Nanobody design against a DUF1488 family protein

The target is a DUF1488 family protein from Alphaproteobacteria, possibly a single domain of it.

Target sequence: MDEFYFSVNIDANRTLCLAPLTDRRLAMAGQELADTSGYFLFEQHGEGDFAKVEILAHVVSEDAVSRLRSQFNMS

Starting nanobody: EVQLVESGGGQVETGGSLRLSCQASGSISSIKVMAWFRQRPGKEREFVATIDISSGSPTYGSSVKGRFTISRDNAKSTVYLQMNSLKPEDTAVYYCYALLYRGTSWGQGTQVTVSS

Here is the predicted structure of the unmutated complex.
């Protein structure tokens, strides 16, 4: 029931992700955000716990999270 | 390599309408999903709408659902965002985005300004 991280591969080096920002993800983004709550659509560049994060969008609605997951075919 | 070019932005009064276009060129058969994001002044970029290119199935952010419609014209390699009942809070730079079966692409953005 705790399926709070969804992703799909973009290419060999990048993954498109839909998840809350943990402290580590926020640190790896290197961005200052006014509101870190909820879900974000982001790219993860490379692999491992210290892969760089590029935030694409804040996703406020939980209904939108479900629909985006389906639309981008994330697992 | 897909290039995306947005057009249709501009200034409009509250309650008005605009239609944004995003025309794709290059390896367009590789496009799986196209989307619109927006960045309001002083805010992070947010999700607006997506469309599955093969099925035409759309999704919307909650702040625009019922007011905005995303659509496609595959013959013209173009995705549209019809924006109705516009509000000042819709003022933003709107970005077109494509997820490919391998890779991504972004447009440069188009400004929409909604005046009271």
């Amino acid at each position: 029931m705790d399926e709070f991280y969804f992703s799909v591969n973009i290419d060999a080096n990048r993954t498109l992700c839909l998840a809350p920002l943990t402290d580590r993800r926020l640190a790896m983004a290197g961005q200052e955000l006014a509101d870190t709550s909820g879900y974000f659509l982001f790219e993860q560049h490379g692999e491992g716990d210290f892969a760089k994060v590029e935030i694409l969008a804040h996703v406020v609605s939980e209904d939108a999270v479900s629909r985006l997951r389906s639309q981008f075919n994330m697992s | 390599e897909v290039q995306l070019v947005e057009s249709g932005g501009g200034q409009v009064e509250t309650g008005g309408s605009l239609r944004l276009s995003c025309q794709a060129s290059g390896s367009i058969s590789s496009i799986k999903v196209m989307a619109w994001f927006r960045q309001r002044p002083g805010k992070e970029r947010e999700f607006v709408a997506t469309i599955d290119i093969s099925s035409g199935s759309p999704t919307y952010g909650s702040s625009v659902k019922g007011r905005f419609t995303i659509s496609r014209d595959n013959a013209k390699s173009t995705v549209y965002l019809q924006m109705n009942s516009l509000k000042p809070e819709d003022t933003a730079v709107y970005y077109c985005y494509a997820l490919l079966y391998r890779g991504t692409s972004w447009g440069q953005g188009t400004q929409v300004t909604v005046s009271s």

The site combines a helix carrying the target's D63, R67, L68, Q71 and F72 with strands carrying I10, D11, R14, L56 and H58. The nanobody meets it with both CDR and framework residues, and numbering is sequential along each chain. All structures and binding effects here are computed, and none is measured. Each round mutates the best nanobody so far, called the reference.

1. V33L/D52R/S55D/T104G alters all three CDRs. V33 rests on the target's Q71 and F72, D52 grazes Q71, S55 has no steady partner, and T104 lies against I10 and hydrogen-bonds to R14. Engineered into the reference, the mutations are predicted to loosen binding sharply. No reliable pose emerges. Glycine cannot supply either side-chain interaction of T104, which is one possible cause.

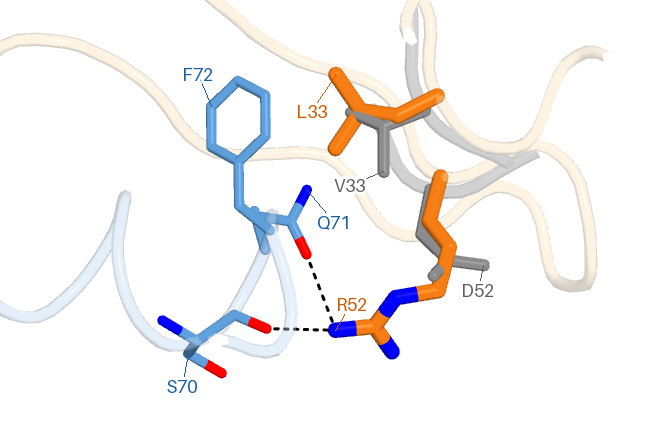
V33L and D52R near the target's S70, Q71 and F72, with old side chains gray, new ones orange and target residues blue. Throughout, dashed lines are the polar contacts of just the one model drawn; a bond that most other predictions lack is treated as absent in the text.

2. L99D/T104V changes CDR3, where L99 leans on the target's F72 and T104 meets I10 and R14. The predicted binding outlook is strongly negative. The complex has no dependable arrangement. Aspartate would put a charge beside an aromatic ring, and valine keeps threonine's shape without its hydrogen-bonding hydroxyl, so either could be responsible.

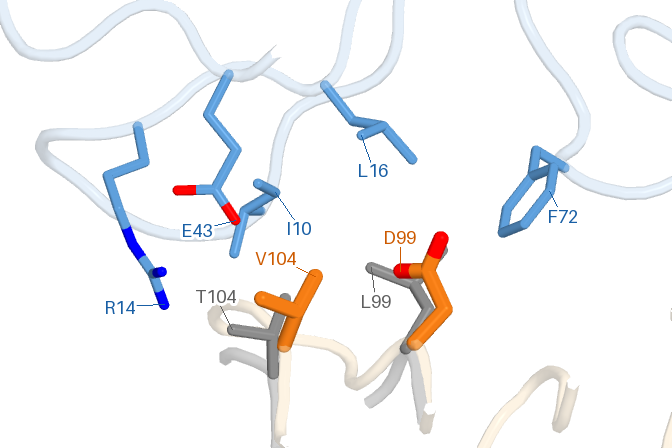
T104V and L99D overlaid on the reference pose, near the target's I10, R14 and F72.

3. Y97L/L99T replaces two CDR3 residues that both touch the target's F72. The expected effect on affinity is severely detrimental. The nanobody finds no settled position, perhaps because smaller side chains leave this hydrophobic patch poorly covered.

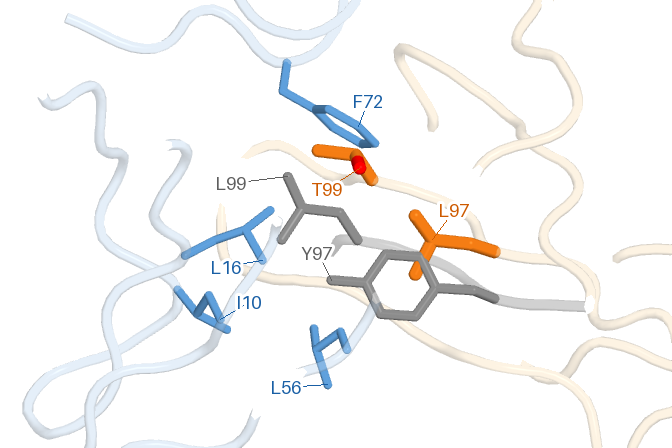
L99T and Y97L near the target's L16, L56 and F72.

4. V33Y/S57L/L99D/R102Y involves V33 and L99 at the target's F72, S57 with its backbone hydrogen bond to Q71, and R102 against D11. For this binder, the set is predicted to be roughly binding-neutral, and it is not kept. The pose is different, however: Y33 contacts the target's R24, D49 and F50, hydrogen-bonding to D49, while D99 forms a salt bridge with R24. L57 and Y102 have no consistent partners. The tie therefore says little about tolerance at the original site.

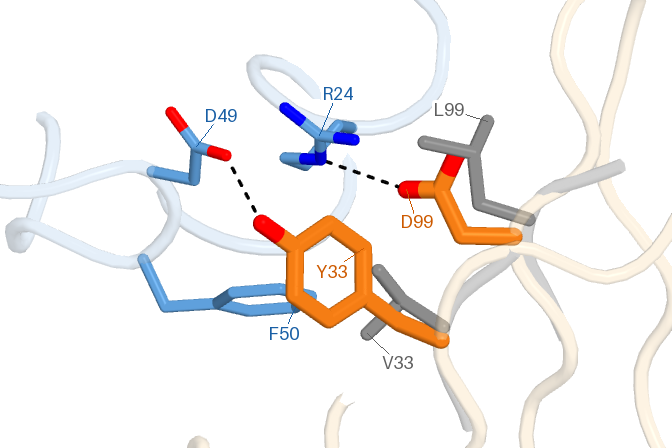
V33Y and L99D near the target's R24, D49 and F50, with the old binder overlaid on the new pose.

5. T59V/R102E changes T59, which sits against the target's R67 and Q71, and R102, which touches D11. In the model, the pair tightens binding and becomes the reference. V59 also reaches the target's L68, plausibly because a methyl suits that leucine better than a hydroxyl does. The binder's T50 gains L68 too, and its F47 gains the target's V59 and a backbone hydrogen bond with H58, although Y97 leaves F72. E102 still touches D11, a like-charge pairing that offers no obvious benefit. Neither mutation is tested alone.

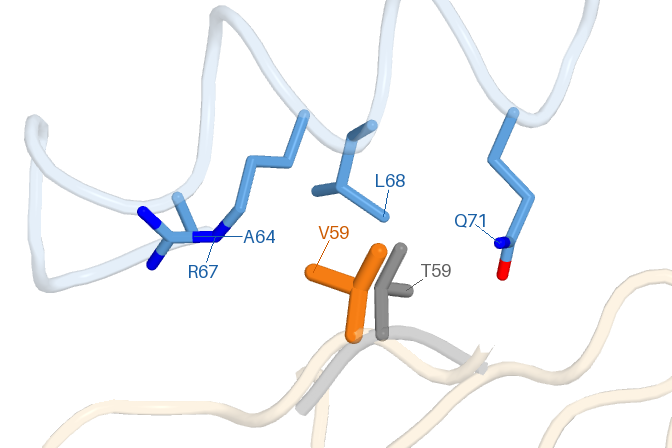
T59V among the target's A64, R67, L68 and Q71.

6. D52R/S57N changes CDR2, where D52 touches the target's Q71 and the S57 backbone hydrogen-bonds to it. The binding outlook is likely neutral, and the reference stands. R52 bonds to the backbone of Q71, and N57 adds a side-chain bond to that residue. The binder's R45 and F47 lose their backbone pairing with the target's H58, which may offset the gains.

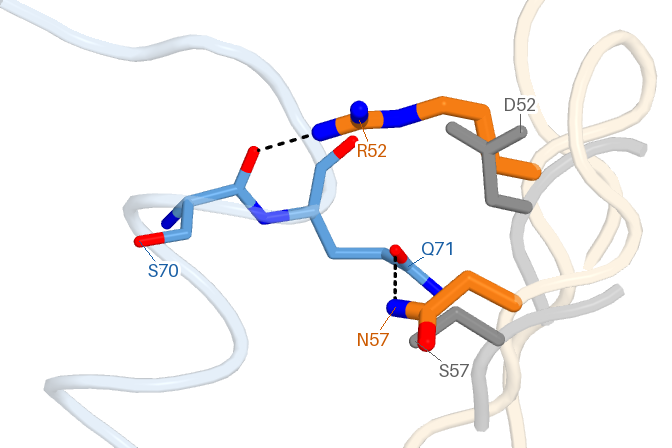
D52R and S57N beside the target's S70 and Q71.

7. V33G/I51R/D52S/S57N alters four residues that contact the target's Q71, I51 and S57 through their backbones; V33 also touches F72. The computed effect on affinity is strongly detrimental. No credible pose results. S57N was tolerated in round 6, so likelier causes include losing the valine side chain or placing a charge at position 51, which normally faces the nanobody core.

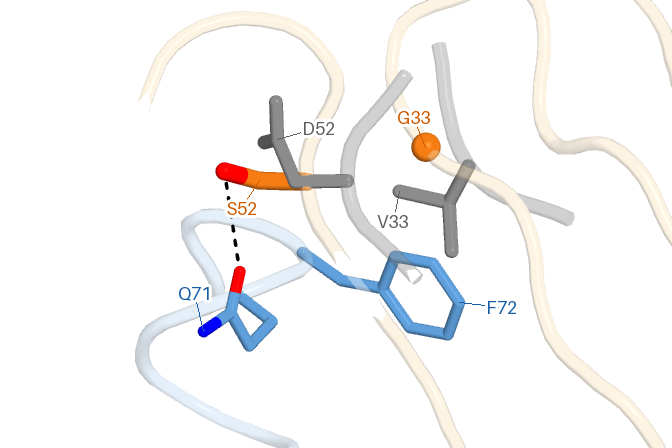
V33G and D52S near the target's Q71 and F72.

8. S57A/P58T/E102K/G103S spans CDR2 and CDR3. S57 bonds to the target's Q71, P58 brushes it, E102 touches D11, and G103 pairs backbone to backbone with I10. For this binder, the set is expected to hinder binding. A57 and T58 behave like their predecessors, but K102 makes only faint contact with I10 and D11 despite its complementary charge, and S103 loses the backbone bond. That pairing may need a conformation that glycine adopts more easily.

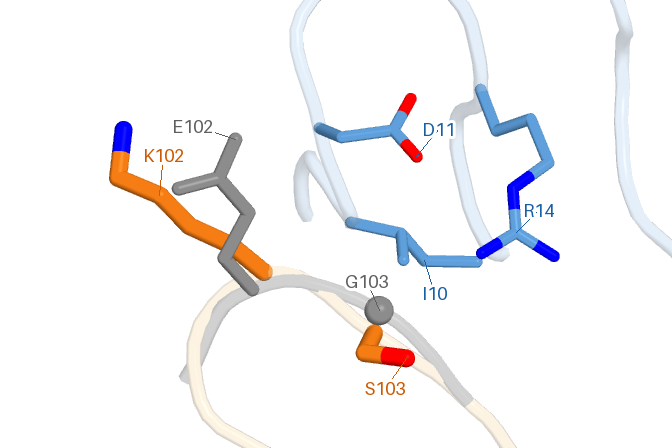
E102K and G103S near the target's I10, D11 and R14.

9. V59L/E102I changes V59, set against the target's R67, L68 and Q71, and E102, next to D11. Built into the reference, the pair is predicted to loosen binding. I102 retains D11, while L59 keeps R67 and L68 but loses Q71. The longer leucine may fit the helix less well. Backbone pairing with the target's H58 also disappears, though it did so in round 6 without a net penalty.

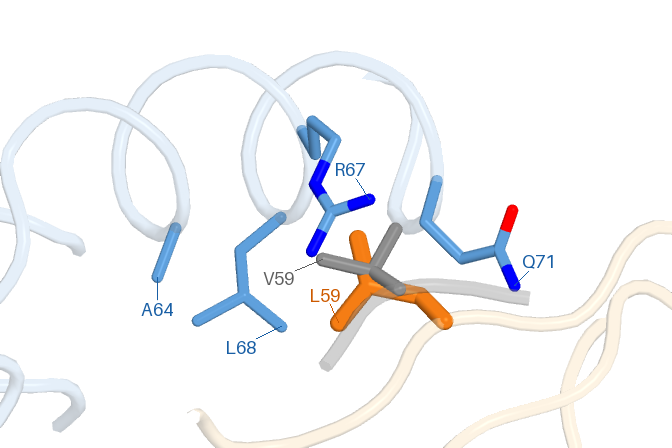
V59L among the target's A64, R67, L68 and Q71.

10. P58K/V59P/Y97E/G103S replaces P58, at the edge of the target's Q71; V59, on the helix; Y97, now against L56; and G103, paired with I10. The modelled binding outlook is very negative. No stable placement is found. Proline could distort the binder's strand, and glutamate would bring charge to a hydrophobic surface.

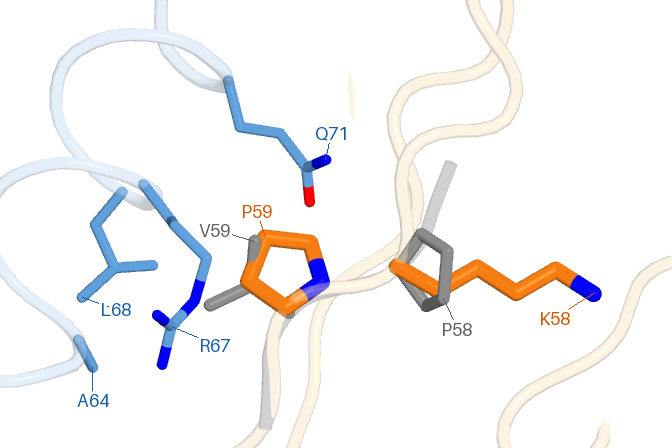
V59P and P58K overlaid on the reference pose, near the target's R67, L68 and Q71.

11. D52Y/S57G returns to two CDR2 residues that touch the target's Q71. The predicted effect on affinity is heavily detrimental. Yet Y52 still contacts Q71, and G57 keeps the backbone bond. The binder's F47 loses the target's H58 and V59, but that also happens in round 6, so the contacts do not explain a drop this large.

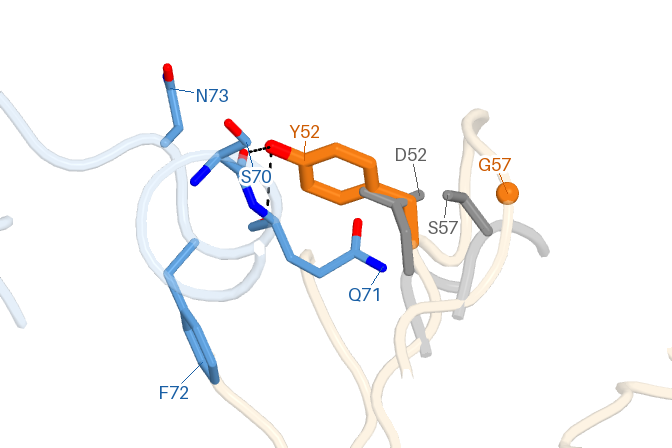
D52Y and S57G near the target's S70, Q71, F72 and N73.

12. D52R/S57T changes the same neighbors of the target's Q71. For this binder, the pair is computed to be about binding-neutral and is not adopted. R52 lies against Q71 and bonds to the backbone of the target's S70, while T57 preserves the backbone bond to Q71. As in round 6, new polar contacts coincide with lost H58 pairing, suggesting an even trade.

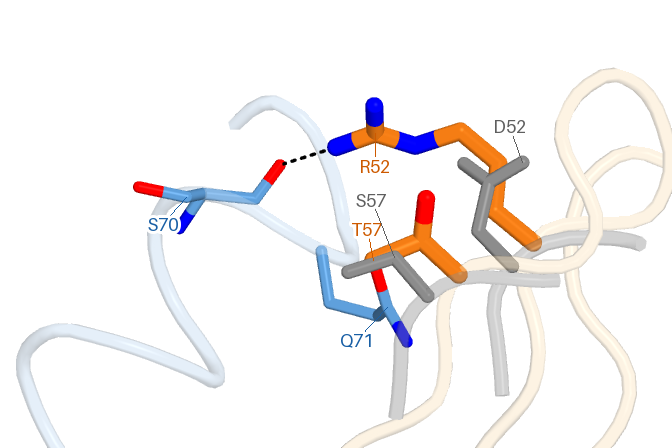
D52R and S57T beside the target's S70 and Q71.

13. P58T/Y97V/E102D/G103P alters residues that respectively skim the target's Q71, rest on L56, touch D11 and pair with I10. Introduced into the reference, they are expected to loosen binding greatly. The pose is unresolved. Proline has no backbone NH and restricts the chain, so it may disrupt pairing with I10; losing the Y97 ring could also contribute.

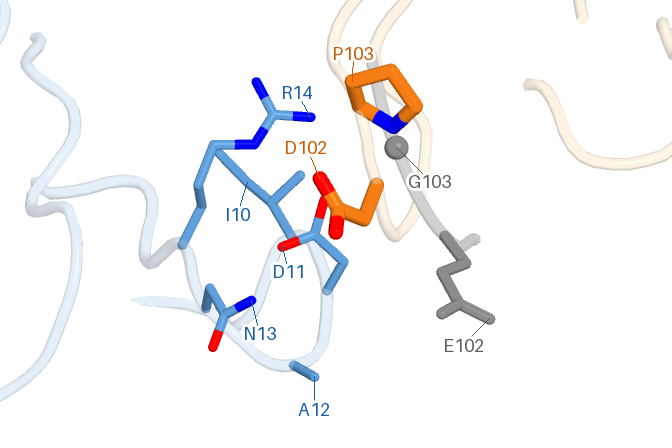
E102D and G103P overlaid on the reference pose, near the target's I10, D11 and R14.

14. T50N/V59A changes two residues facing the target's helix. T50 touches L68 and F72 and hydrogen-bonds to Q71, while V59 covers R67, L68 and Q71. The predicted binding outlook is markedly negative. No trustworthy pose remains. Alanine may be too short to reach the helix, and asparagine may place its polar group poorly.

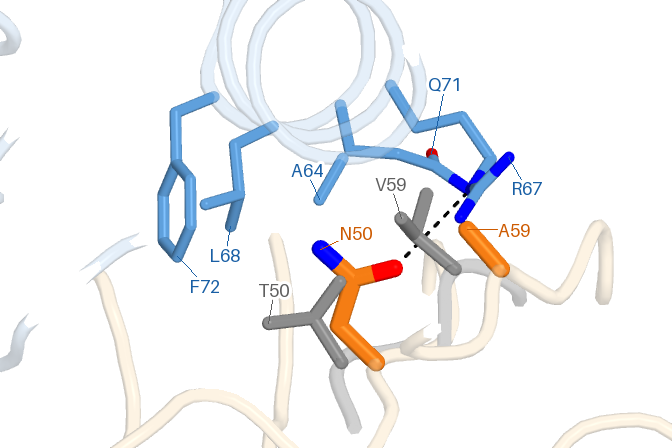
T50N and V59A near the target's R67, L68, Q71 and F72.

15. T50S/L99F/Y101M/E102T replaces T50, on the target's L68, Q71 and F72; L99, on F72; Y101, lightly touching I10; and E102, on D11. The predicted effect on affinity is beneficial, and this becomes the reference. F99 reaches the target's V8, I10 and L16 as well as F72, and the binder's Y97 moves from L56 back to F72. S50 keeps only the Q71 hydrogen bond, while M101 and T102 retain the old contacts. The binder's K65 forms a salt bridge with the target's D63. Fuller hydrophobic packing by phenylalanine is an appealing explanation, but no variant isolates it.

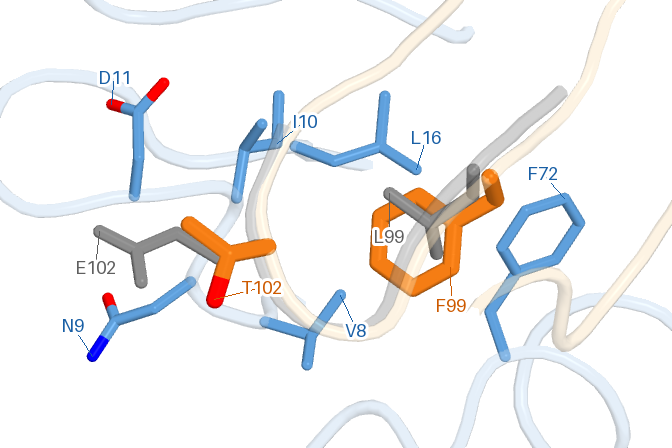
L99F and E102T near the target's V8, I10, D11, L16 and F72.

16. V33I/V59A/Y97H/T104L changes V33, at the target's Q71 and F72; V59, now on A64, R67 and L68; Y97, on F72; and T104, at I10 and R14. For this binder, the set is predicted to hinder binding severely. The model yields no convincing pose. V59A and loss of the T104 hydroxyl both recur from earlier setbacks, making them plausible contributors.

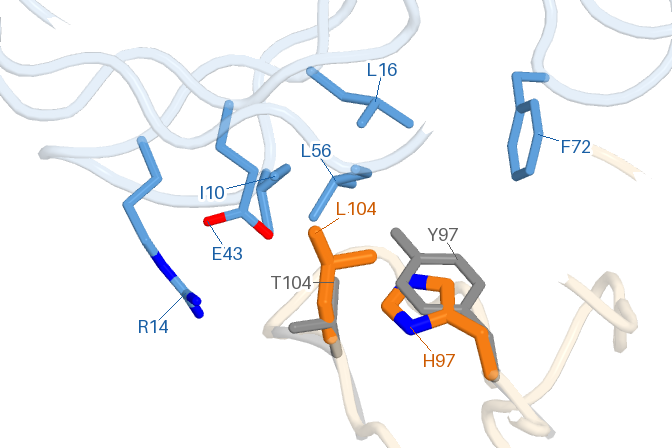
T104L and Y97H near the target's I10, R14, L56 and F72.

17. V33N/T104I replaces V33, against the target's Q71 and F72, and T104, against I10 and R14. Added to the reference, the pair is predicted to loosen binding drastically. No clear pose forms. Asparagine would put a polar group beside F72, and isoleucine cannot hydrogen-bond to R14 through its side chain.

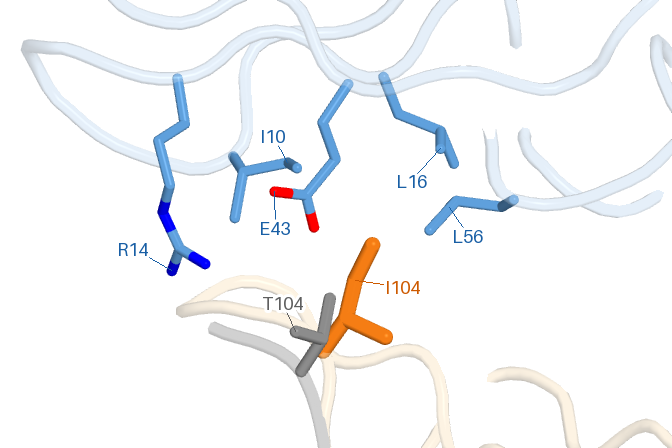
T104I near the target's I10, R14, L16 and E43.

The best design comes from round 15 and carries T50S/T59V/L99F/Y101M/R102T relative to the start. It is predicted to bind far better than the starting nanobody, with moderate confidence in the modelled interface.

Final sequence: EVQLVESGGGQVETGGSLRLSCQASGSISSIKVMAWFRQRPGKEREFVASIDISSGSPVYGSSVKGRFTISRDNAKSTVYLQMNSLKPEDTAVYYCYAFLMTGTSWGQGTQVTVSS

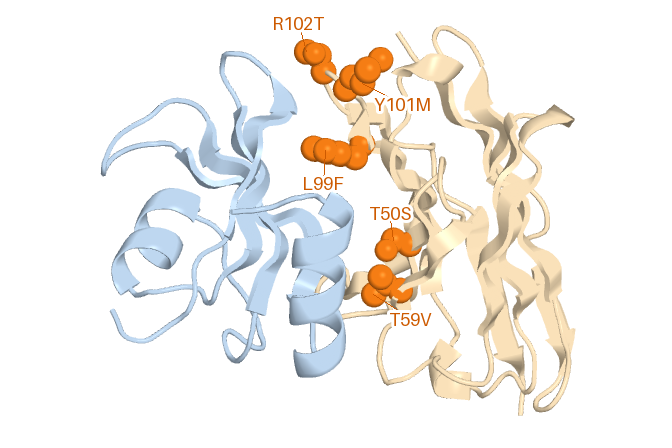
The final complex, with the target pale blue, the binder pale orange and side chains that differ from the start shown as orange spheres.

The predictions favor hydrophobic cover around the target's F72, supplied by the binder's V33, Y97 and F99, with F99 extending to V8, I10 and L16. Against the target's helix, they favor valine at binder position 59 and a small hydroxyl side chain at 50 that bonds to Q71. Along the target's I10 strand, they favor G103 for backbone pairing and T104 for contact with both I10 and R14. The binder's framework completes the interface, with F37, R45, F47 and W106 along the target's L56 to H58 stretch and K65 opposite D63.

The predictions argue against shrinking or charging the side chains around the target's F72, and against replacing the binder's G103 or T104. Extra hydrogen bonds from binder positions 52 and 57 bring no net predicted gain, and a positive charge at 102 shows no advantage opposite the target's D11. Because every round combines mutations, these preferences for individual positions remain inferences.